A tryptophan in a loop near the C terminus marks the site on this target, a PRC-barrel domain-containing protein from Bacillaceae. Other aromatic residues lie in the same loop and in a second one, with charged side chains around them. The starting design is a 66-residue minibinder that presents two helices to this surface. All structures and binding outcomes here are computational estimates, and none has been measured.

Target sequence: MLHNMKELSSYDILATDGSIGTVHDLLIDDKYWTVRYLVVDTMKWLPGRKVLISPMSINDFDFVNGNVALSLTKEMIKNSPSIEADFPVSKKYEIEYNKYFGLRPYWSGERTWGSYFYPTELARVPVENDEIVGEVEDPESSNLRSFKAISGYGIEAKDGDIGHVENFVINDETWNVRYLVVDTKNWWPGKHVLVSPHWINYISWVDKVVRIDLSRDTIKNGPEYDPNQSISKEFEDEIFTKYDKDRPWFWY

Starting binder sequence: MTLEEFLEFLFKKLELAEEALLKELEKAKDPEEAEELIEEFFEFVEMFIEYKFKRFERQQRREEQQ

Predicted complex (target, then binder):
Amino acid sequence: MLHNMKELSSYDILATDGSIGTVHDLLIDDKYWTVRYLVVDTMKWLPGRKVLISPMSINDFDFVNGNVALSLTKEMIKNSPSIEADFPVSKKYEIEYNKYFGLRPYWSGERTWGSYFYPTELARVPVENDEIVGEVEDPESSNLRSFKAISGYGIEAKDGDIGHVENFVINDETWNVRYLVVDTKNWWPGKHVLVSPHWINYISWVDKVVRIDLSRDTIKNGPEYDPNQSISKEFEDEIFTKYDKDRPWFWY
Amino acid sequence: MTLEEFLEFLFKKLELAEEALLKELEKAKDPEEAEELIEEFFEFVEMFIEYKFKRFERQQRREEQQ
């Protein structure tokens, strides 16, 4: 099922023994465009603290009751490695995180989740102590980007600006960013469009700009997105047809 | 969802993925690259089937406990 950040932030995050808070932000892998952590605001439970939750620790989405059920206790989350507010999440931190929770690193294979496409399948693989450390080239590096930091980045088509990043659409099975939601601002007033991360040619982190492999005319001749409606198969088919783009075979 | 409806959904998704694979195979430069793509696709299909069945069975058990 597909979710935007508004929907995700409305869900209560449940440990096995009670609520821990709500989604505040996402940390996204900038190579695979995959959510690697939920940044959870613990609200009154752990005042002033945010905690990271891997999708590998999610048991279920309960859309009827608006809950995300974890496989973790509140005690396990409370004692997890702390994040520093002013410091990016490094590979070194991620190694400590995985070691603490007994998780196999998502970067341990050639797919988005180790050797798998789903975090739940990687979570079932037993962790051997030797495997956690052996494949990190630079422990001080960070490949994680904040959704809140990317929100507001400019979007440039081949032939000019079209607006800015307003939101993400996330697949709750793979945790891939399915689409960027673009607010087209004055160029196409009051409209939103969906852009796949697969169409990104270039990101300037310094200039805060995302350049995409589409023309402005192509986008304007395509479908507009209504943020208040679910994304249907027919709507996705129209996007790819109008934009003359192919879907990868693992998109489905 | 019934088992029949689930199987229709599953095979519809696999058909779409196969169509996308065939387009990628048109870009393969030699038979070895084509074989690698096909092997990768079948590894995905195995993982996809396993994941979807586990999720379907979990949902069925939840409905039976009502």

In the starting model, binder helix 1 lies against target W249 and Y252. Helix 2 covers target Y116, F117, Y118, W249 and F250 and forms salt bridges with R111, E173 and D60. This design is the first lead, and each variant is built from and compared with the current lead.

M47E, in helix 2, is predicted to stabilize the complex and becomes the current lead. The methionine rests against target Y116 and F117. The glutamate keeps those contacts, reaches Y118 and E121, and hydrogen bonds to the backbone of F117 and Y118. A carboxylate suits exposed backbone amides, which probably outweighs the loss of a salt bridge between binder K23 and target D246.

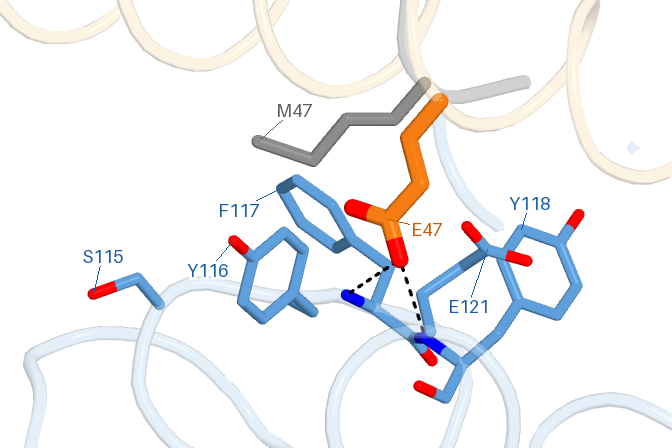
Binder edit M47E beside target Y116, F117, Y118 and E121, with the old side chain in gray, the new one in orange and target residues in blue. Only one of the repeated predictions is pictured each time, with dashes for its possible hydrogen bonds; the description keeps to bonds found in a majority of the models.

With A20L, F44T, K52I and R62L together, the modelled interaction gets far weaker, and the variant is dropped. The binder can no longer be placed reliably. In the lead, its A20 touches target W249, F44 sits among F117, W249 and F250, and K52 and R62 pair with E173 and D60. Removing an aromatic ring and both charges is plausibly costly, but the effects cannot be separated.

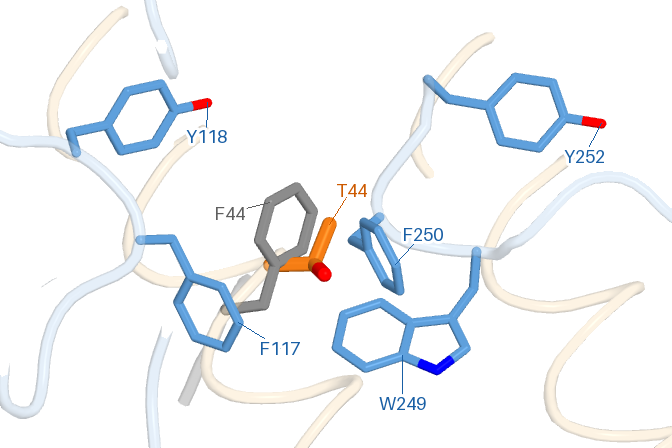
F44T, overlaid on the lead's pose, with target F117, W249 and F250.

The combination of L21E, E47D and E50V is predicted to destabilize the complex and is not kept. Its binding geometry is uncertain, so only the old contacts offer clues. L21E puts a charge where leucine meets target W249, and the shorter aspartate at binder position 47 may not reach the backbone of target F117 and Y118.

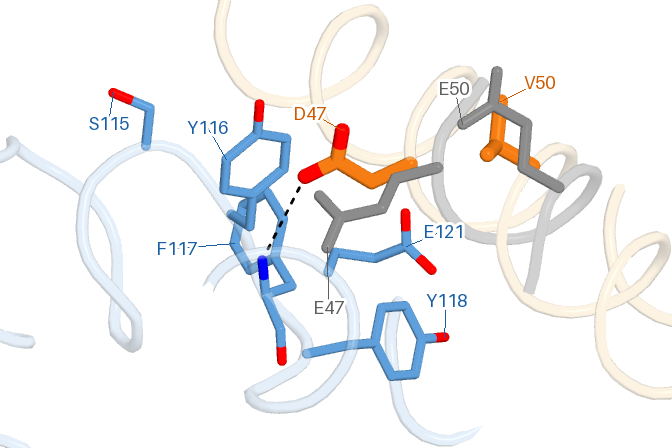
E47D and E50V near target Y116, F117, Y118 and E121.

K52N, in helix 2, weakens the modelled interaction, so lysine stays. The neutral asparagine gives up the salt bridge to target E173 and finds no lasting partner. Binder E47 also loses its hydrogen bond to target Y118, although E50 gains a salt bridge with target R124. The result suggests that a long, positive side chain is useful opposite E173.

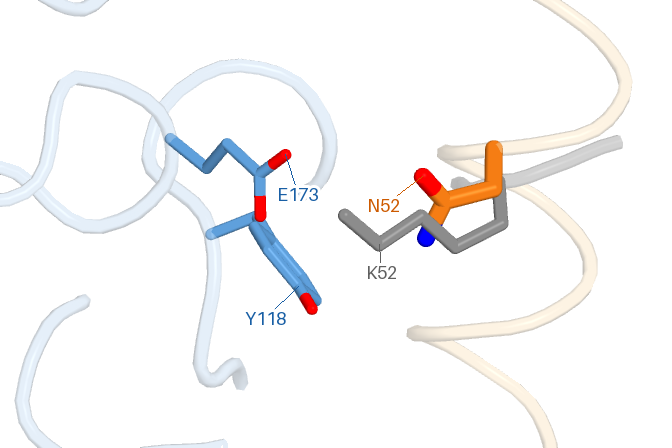
K52N with target Y118 and E173.

A variant carrying F41M, E47M and R62K has a weaker modelled interaction and is set aside. No dependable arrangement of the complex emerges. Restoring methionine at position 47 removes the group that bonds to the target backbone, a likely contributor. The edits facing target W249 (F41M) and D60 (R62K) may also matter.

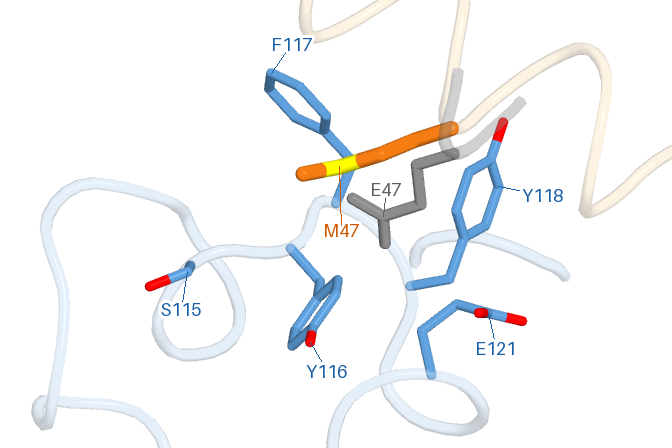
E47M beside target Y116, F117 and Y118.

L16M, in helix 1, leaves predicted stability about the same and is not adopted. Methionine keeps the leucine's contact with target Y252 and adds K233, while a few contacts shift elsewhere. Either hydrophobic side chain appears adequate here.

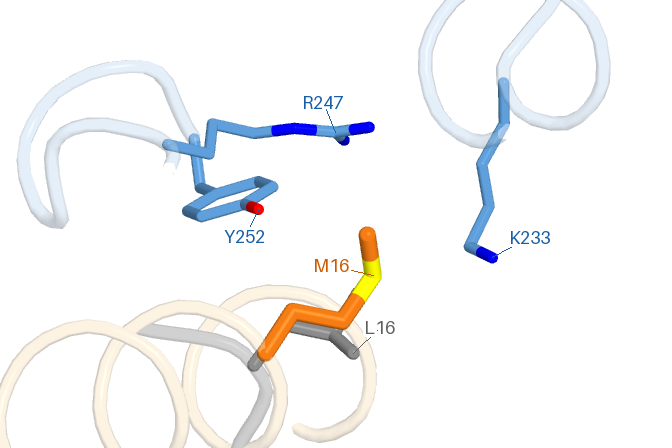
L16M with target K233, R247 and Y252.

E35K makes no appreciable difference to the modelled interaction, and the lead stands. Neither side chain at this helix 2 position engages the target consistently, which probably explains why reversing the charge is tolerated.

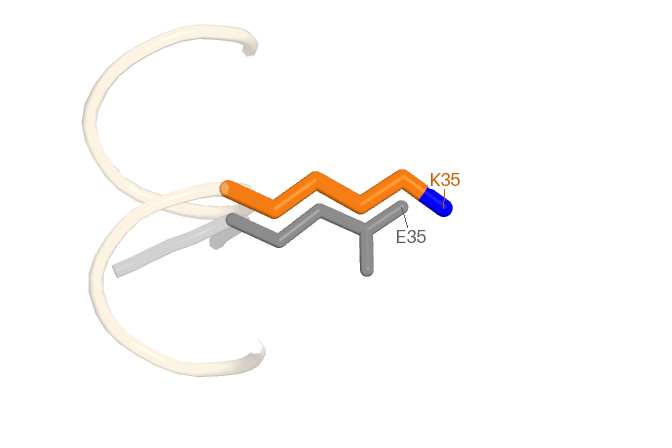
E35K, with no target residue near enough to be drawn.

After F44Y, the complex is predicted to be about as stable as before, and phenylalanine is retained. Tyrosine occupies the same place among target F117, W249 and F250 and adds a hydrogen bond to the backbone of Y252. The ring that both residues share seems to matter more than the extra bond.

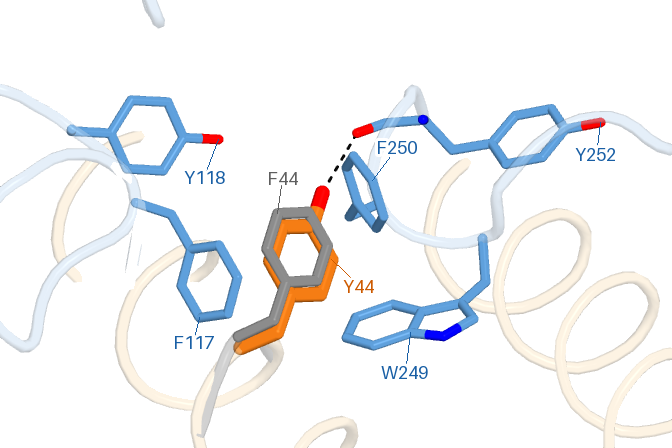
F44Y among target F117, W249, F250 and Y252.

E50D is essentially neutral in the prediction and is not carried forward. Shortening this helix 2 side chain still leaves a negative charge close to target E121, so the local chemistry changes little.

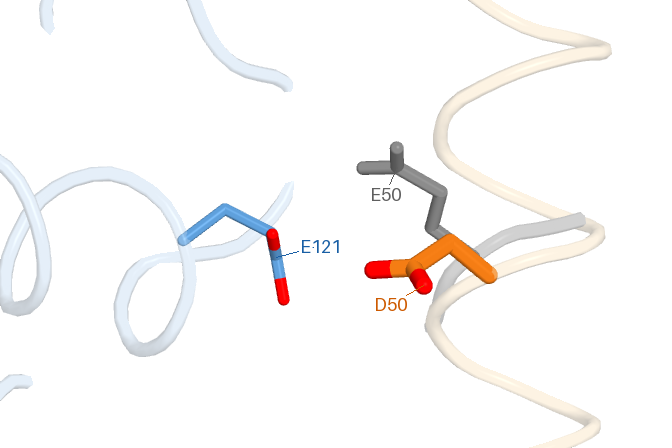
E50D next to target E121.

With K54R, in helix 2, the modelled interaction gets stronger, and the edit joins M47E in the current lead. Like the lysine in the previous lead, arginine forms a salt bridge with target E121 and lies against the similarly charged R124. Its broad guanidinium group may fit this pair better, but the unchanged contacts do not explain the gain.

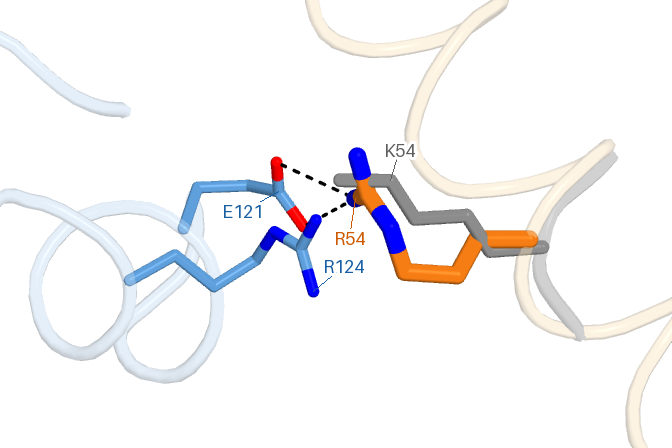
K54R with target E121 and R124.

Together, L21F, E24R and F44Q are predicted to destabilize the complex, and the variant is discarded. Binder F21 still meets target W249, and Q44 keeps its aromatic neighbours, though it offers them a polar amide in place of a ring. E24R removes a hydrogen bond to W249 and only grazes target D246. Binder E40 also loses its salt bridge to target R111. New contacts with target F250 apparently do not compensate, and no single edit can be blamed.

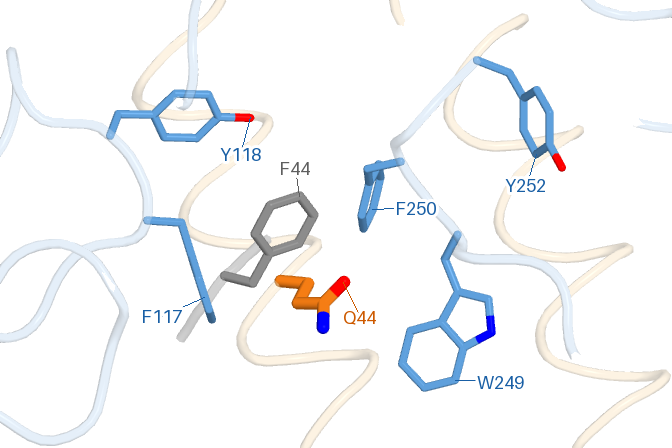
F44Q among target F117, W249 and F250.

A20S, in helix 1, leaves the modelled interaction much as it is, so alanine remains. Serine stays against target W249 and adds hydrogen bonds to Y252 and the backbone of R247. These may only repay the cost of taking a hydroxyl group out of water.

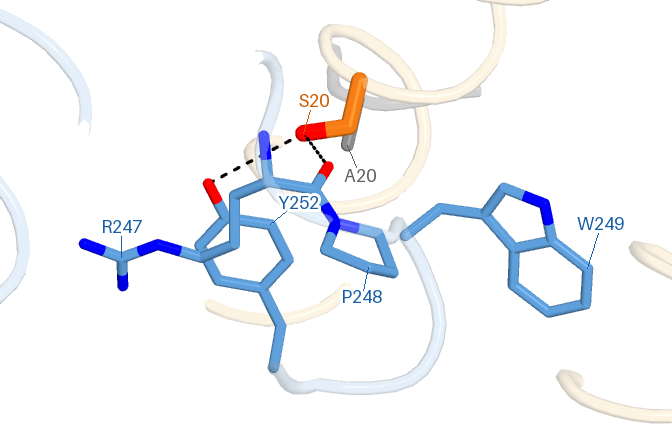
A20S beside target R247, W249 and Y252.

A variant carrying A17S, E40D, Y51V and K52R is predicted to stabilize the complex, and all four edits enter the current lead. Binder S17 stays against target Y252 and gains a hydrogen bond to the backbone of W249. D40 preserves the salt bridge to target R111 and now touches F117, while V51 keeps the tyrosine's partners, Y118, E121 and E173. R52 maintains the salt bridge to E173 and also lies against that residue. Elsewhere, binder F44 reaches target Y118, and E43 trades its salt bridge to R111 for packing against R111 and F117. Any of these changes could contribute.

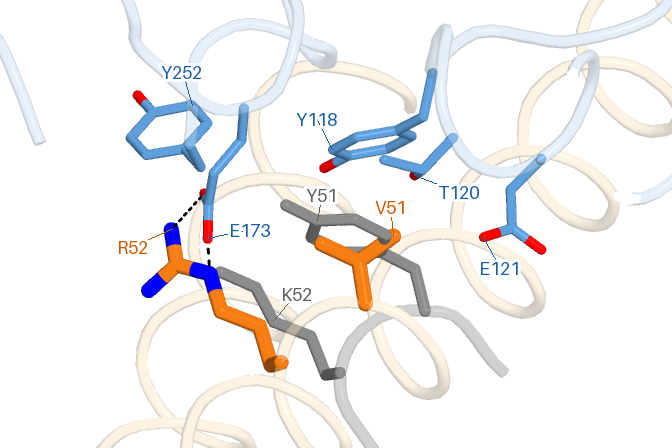
Y51V and K52R with target Y118, E121, E173 and Y252.

L16G makes the modelled interaction weaker, and leucine is kept. The leucine spans target K233 and Y252, whereas glycine hardly reaches Y252. Binder D40 and E43 also lose contact with target F117. Since methionine is tolerated here, the likely cause is the loss of hydrophobic bulk, perhaps compounded by glycine's tendency to loosen a helix.

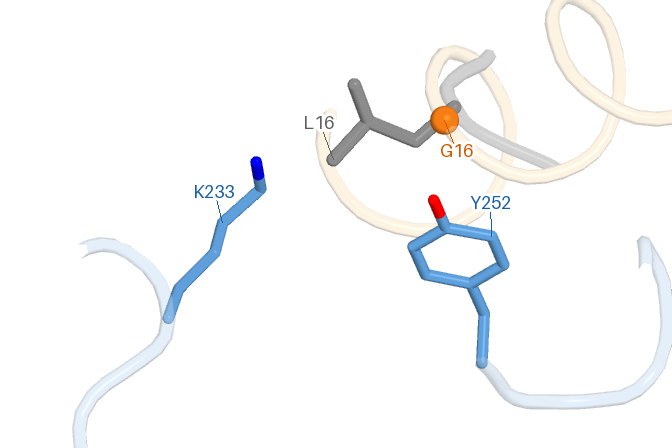
L16G with target K233 and Y252.

When E18L, L21F and F48L are combined, the modelled interaction gets stronger, and this variant becomes the current lead. Binder position 18 has no persistent target contact before or after, position 21 stays on W249, and position 48 remains at the fringe of Y118 and Y252. The new contact is indirect, a hydrogen bond from binder R52 to the backbone of target Y252. A small repacking could be responsible, but the contacts do not show which edit matters.

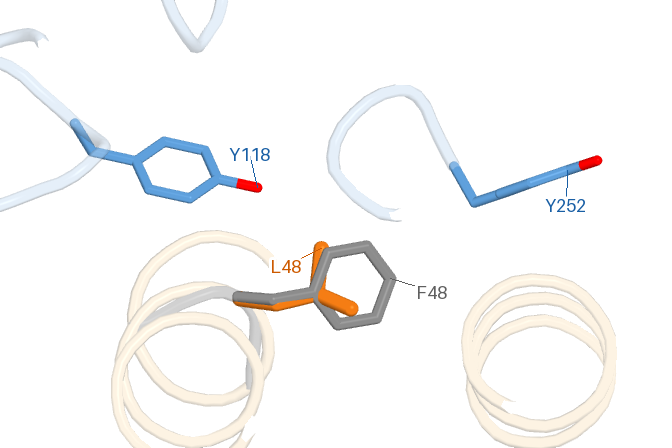
F48L near target Y118 and Y252.

E50K has no clear effect on predicted stability and is not retained. Lysine removes the like-charge pairing with target E121 but makes only glancing contact with it. Taken with E50D, this suggests that the apparent repulsion costs little.

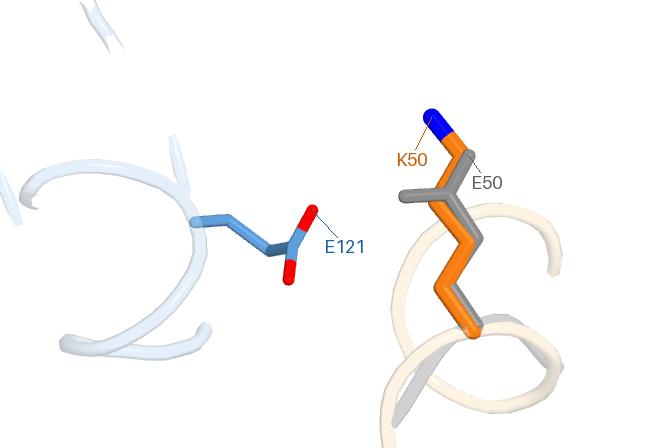
E50K next to target E121.

The combination of K13D, A20S and E46R is predicted to destabilize the complex severely, and the lead is unchanged. The variant has no well-defined placement on the target. In the lead, binder K13 only brushes target Y252, A20 touches W249, and E46 has no regular partner, so the contacts do not explain so large a loss. A20S alone is neutral in an earlier lead, which points tentatively to the charge reversals or to the combination.

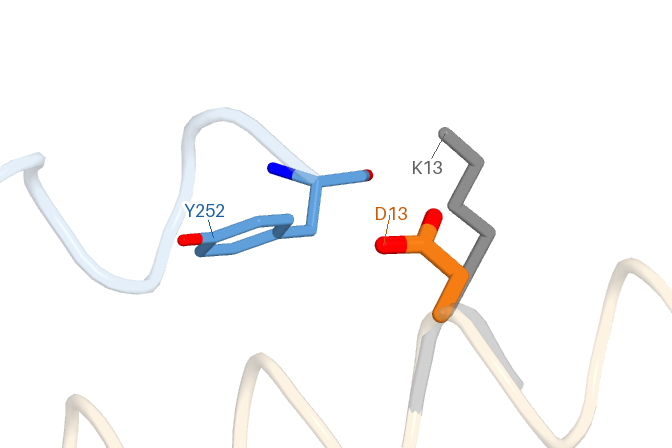
K13D, overlaid on the lead's pose, with target Y252.

The best design overall carries A17S, E18L, L21F, E40D, M47E, F48L, Y51V, K52R and K54R. Its modelled interaction is far stronger than that of the starting design, and its interface is predicted with confidence.

Final binder sequence: MTLEEFLEFLFKKLELSLEAFLKELEKAKDPEEAEELIEDFFEFVEELIEVRFRRFERQQRREEQQ

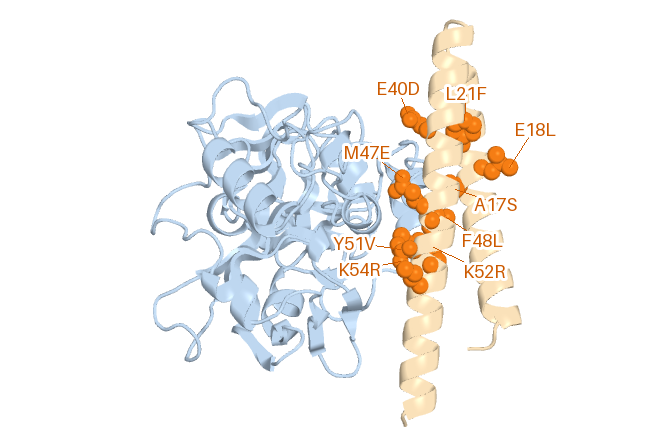
The final complex, with the target in pale blue, the binder in pale orange and side chains that differ from the start as orange spheres.

The predictions favor a binder that covers both aromatic loops of the target. Binder A20, F21, E24 and F41 surround target W249, an aromatic ring at position 44 (phenylalanine or tyrosine) lies among F117, W249 and F250, and a sizeable hydrophobic residue at position 16 (leucine or methionine) covers Y252. The best-supported polar preferences are glutamate at 47 for the backbone of target F117 and Y118, a positive side chain at 52 for E173, and arginine at 54 beside E121 and R124. Binder S17, D40, R55 and R62 add hydrogen bonds or salt bridges, though their individual value is untested.

The predictions disfavor glycine at 16, asparagine at 52 and methionine in place of glutamate at 47. Threonine or glutamine at 44, aspartate at 47 and charge reversals at 13 and 46 also warrant caution, although that evidence comes only from combined edits. Positions 35 and 50 accept either charge, and extra hydrogen bonds from positions 20 and 44 bring no predicted gain on their own.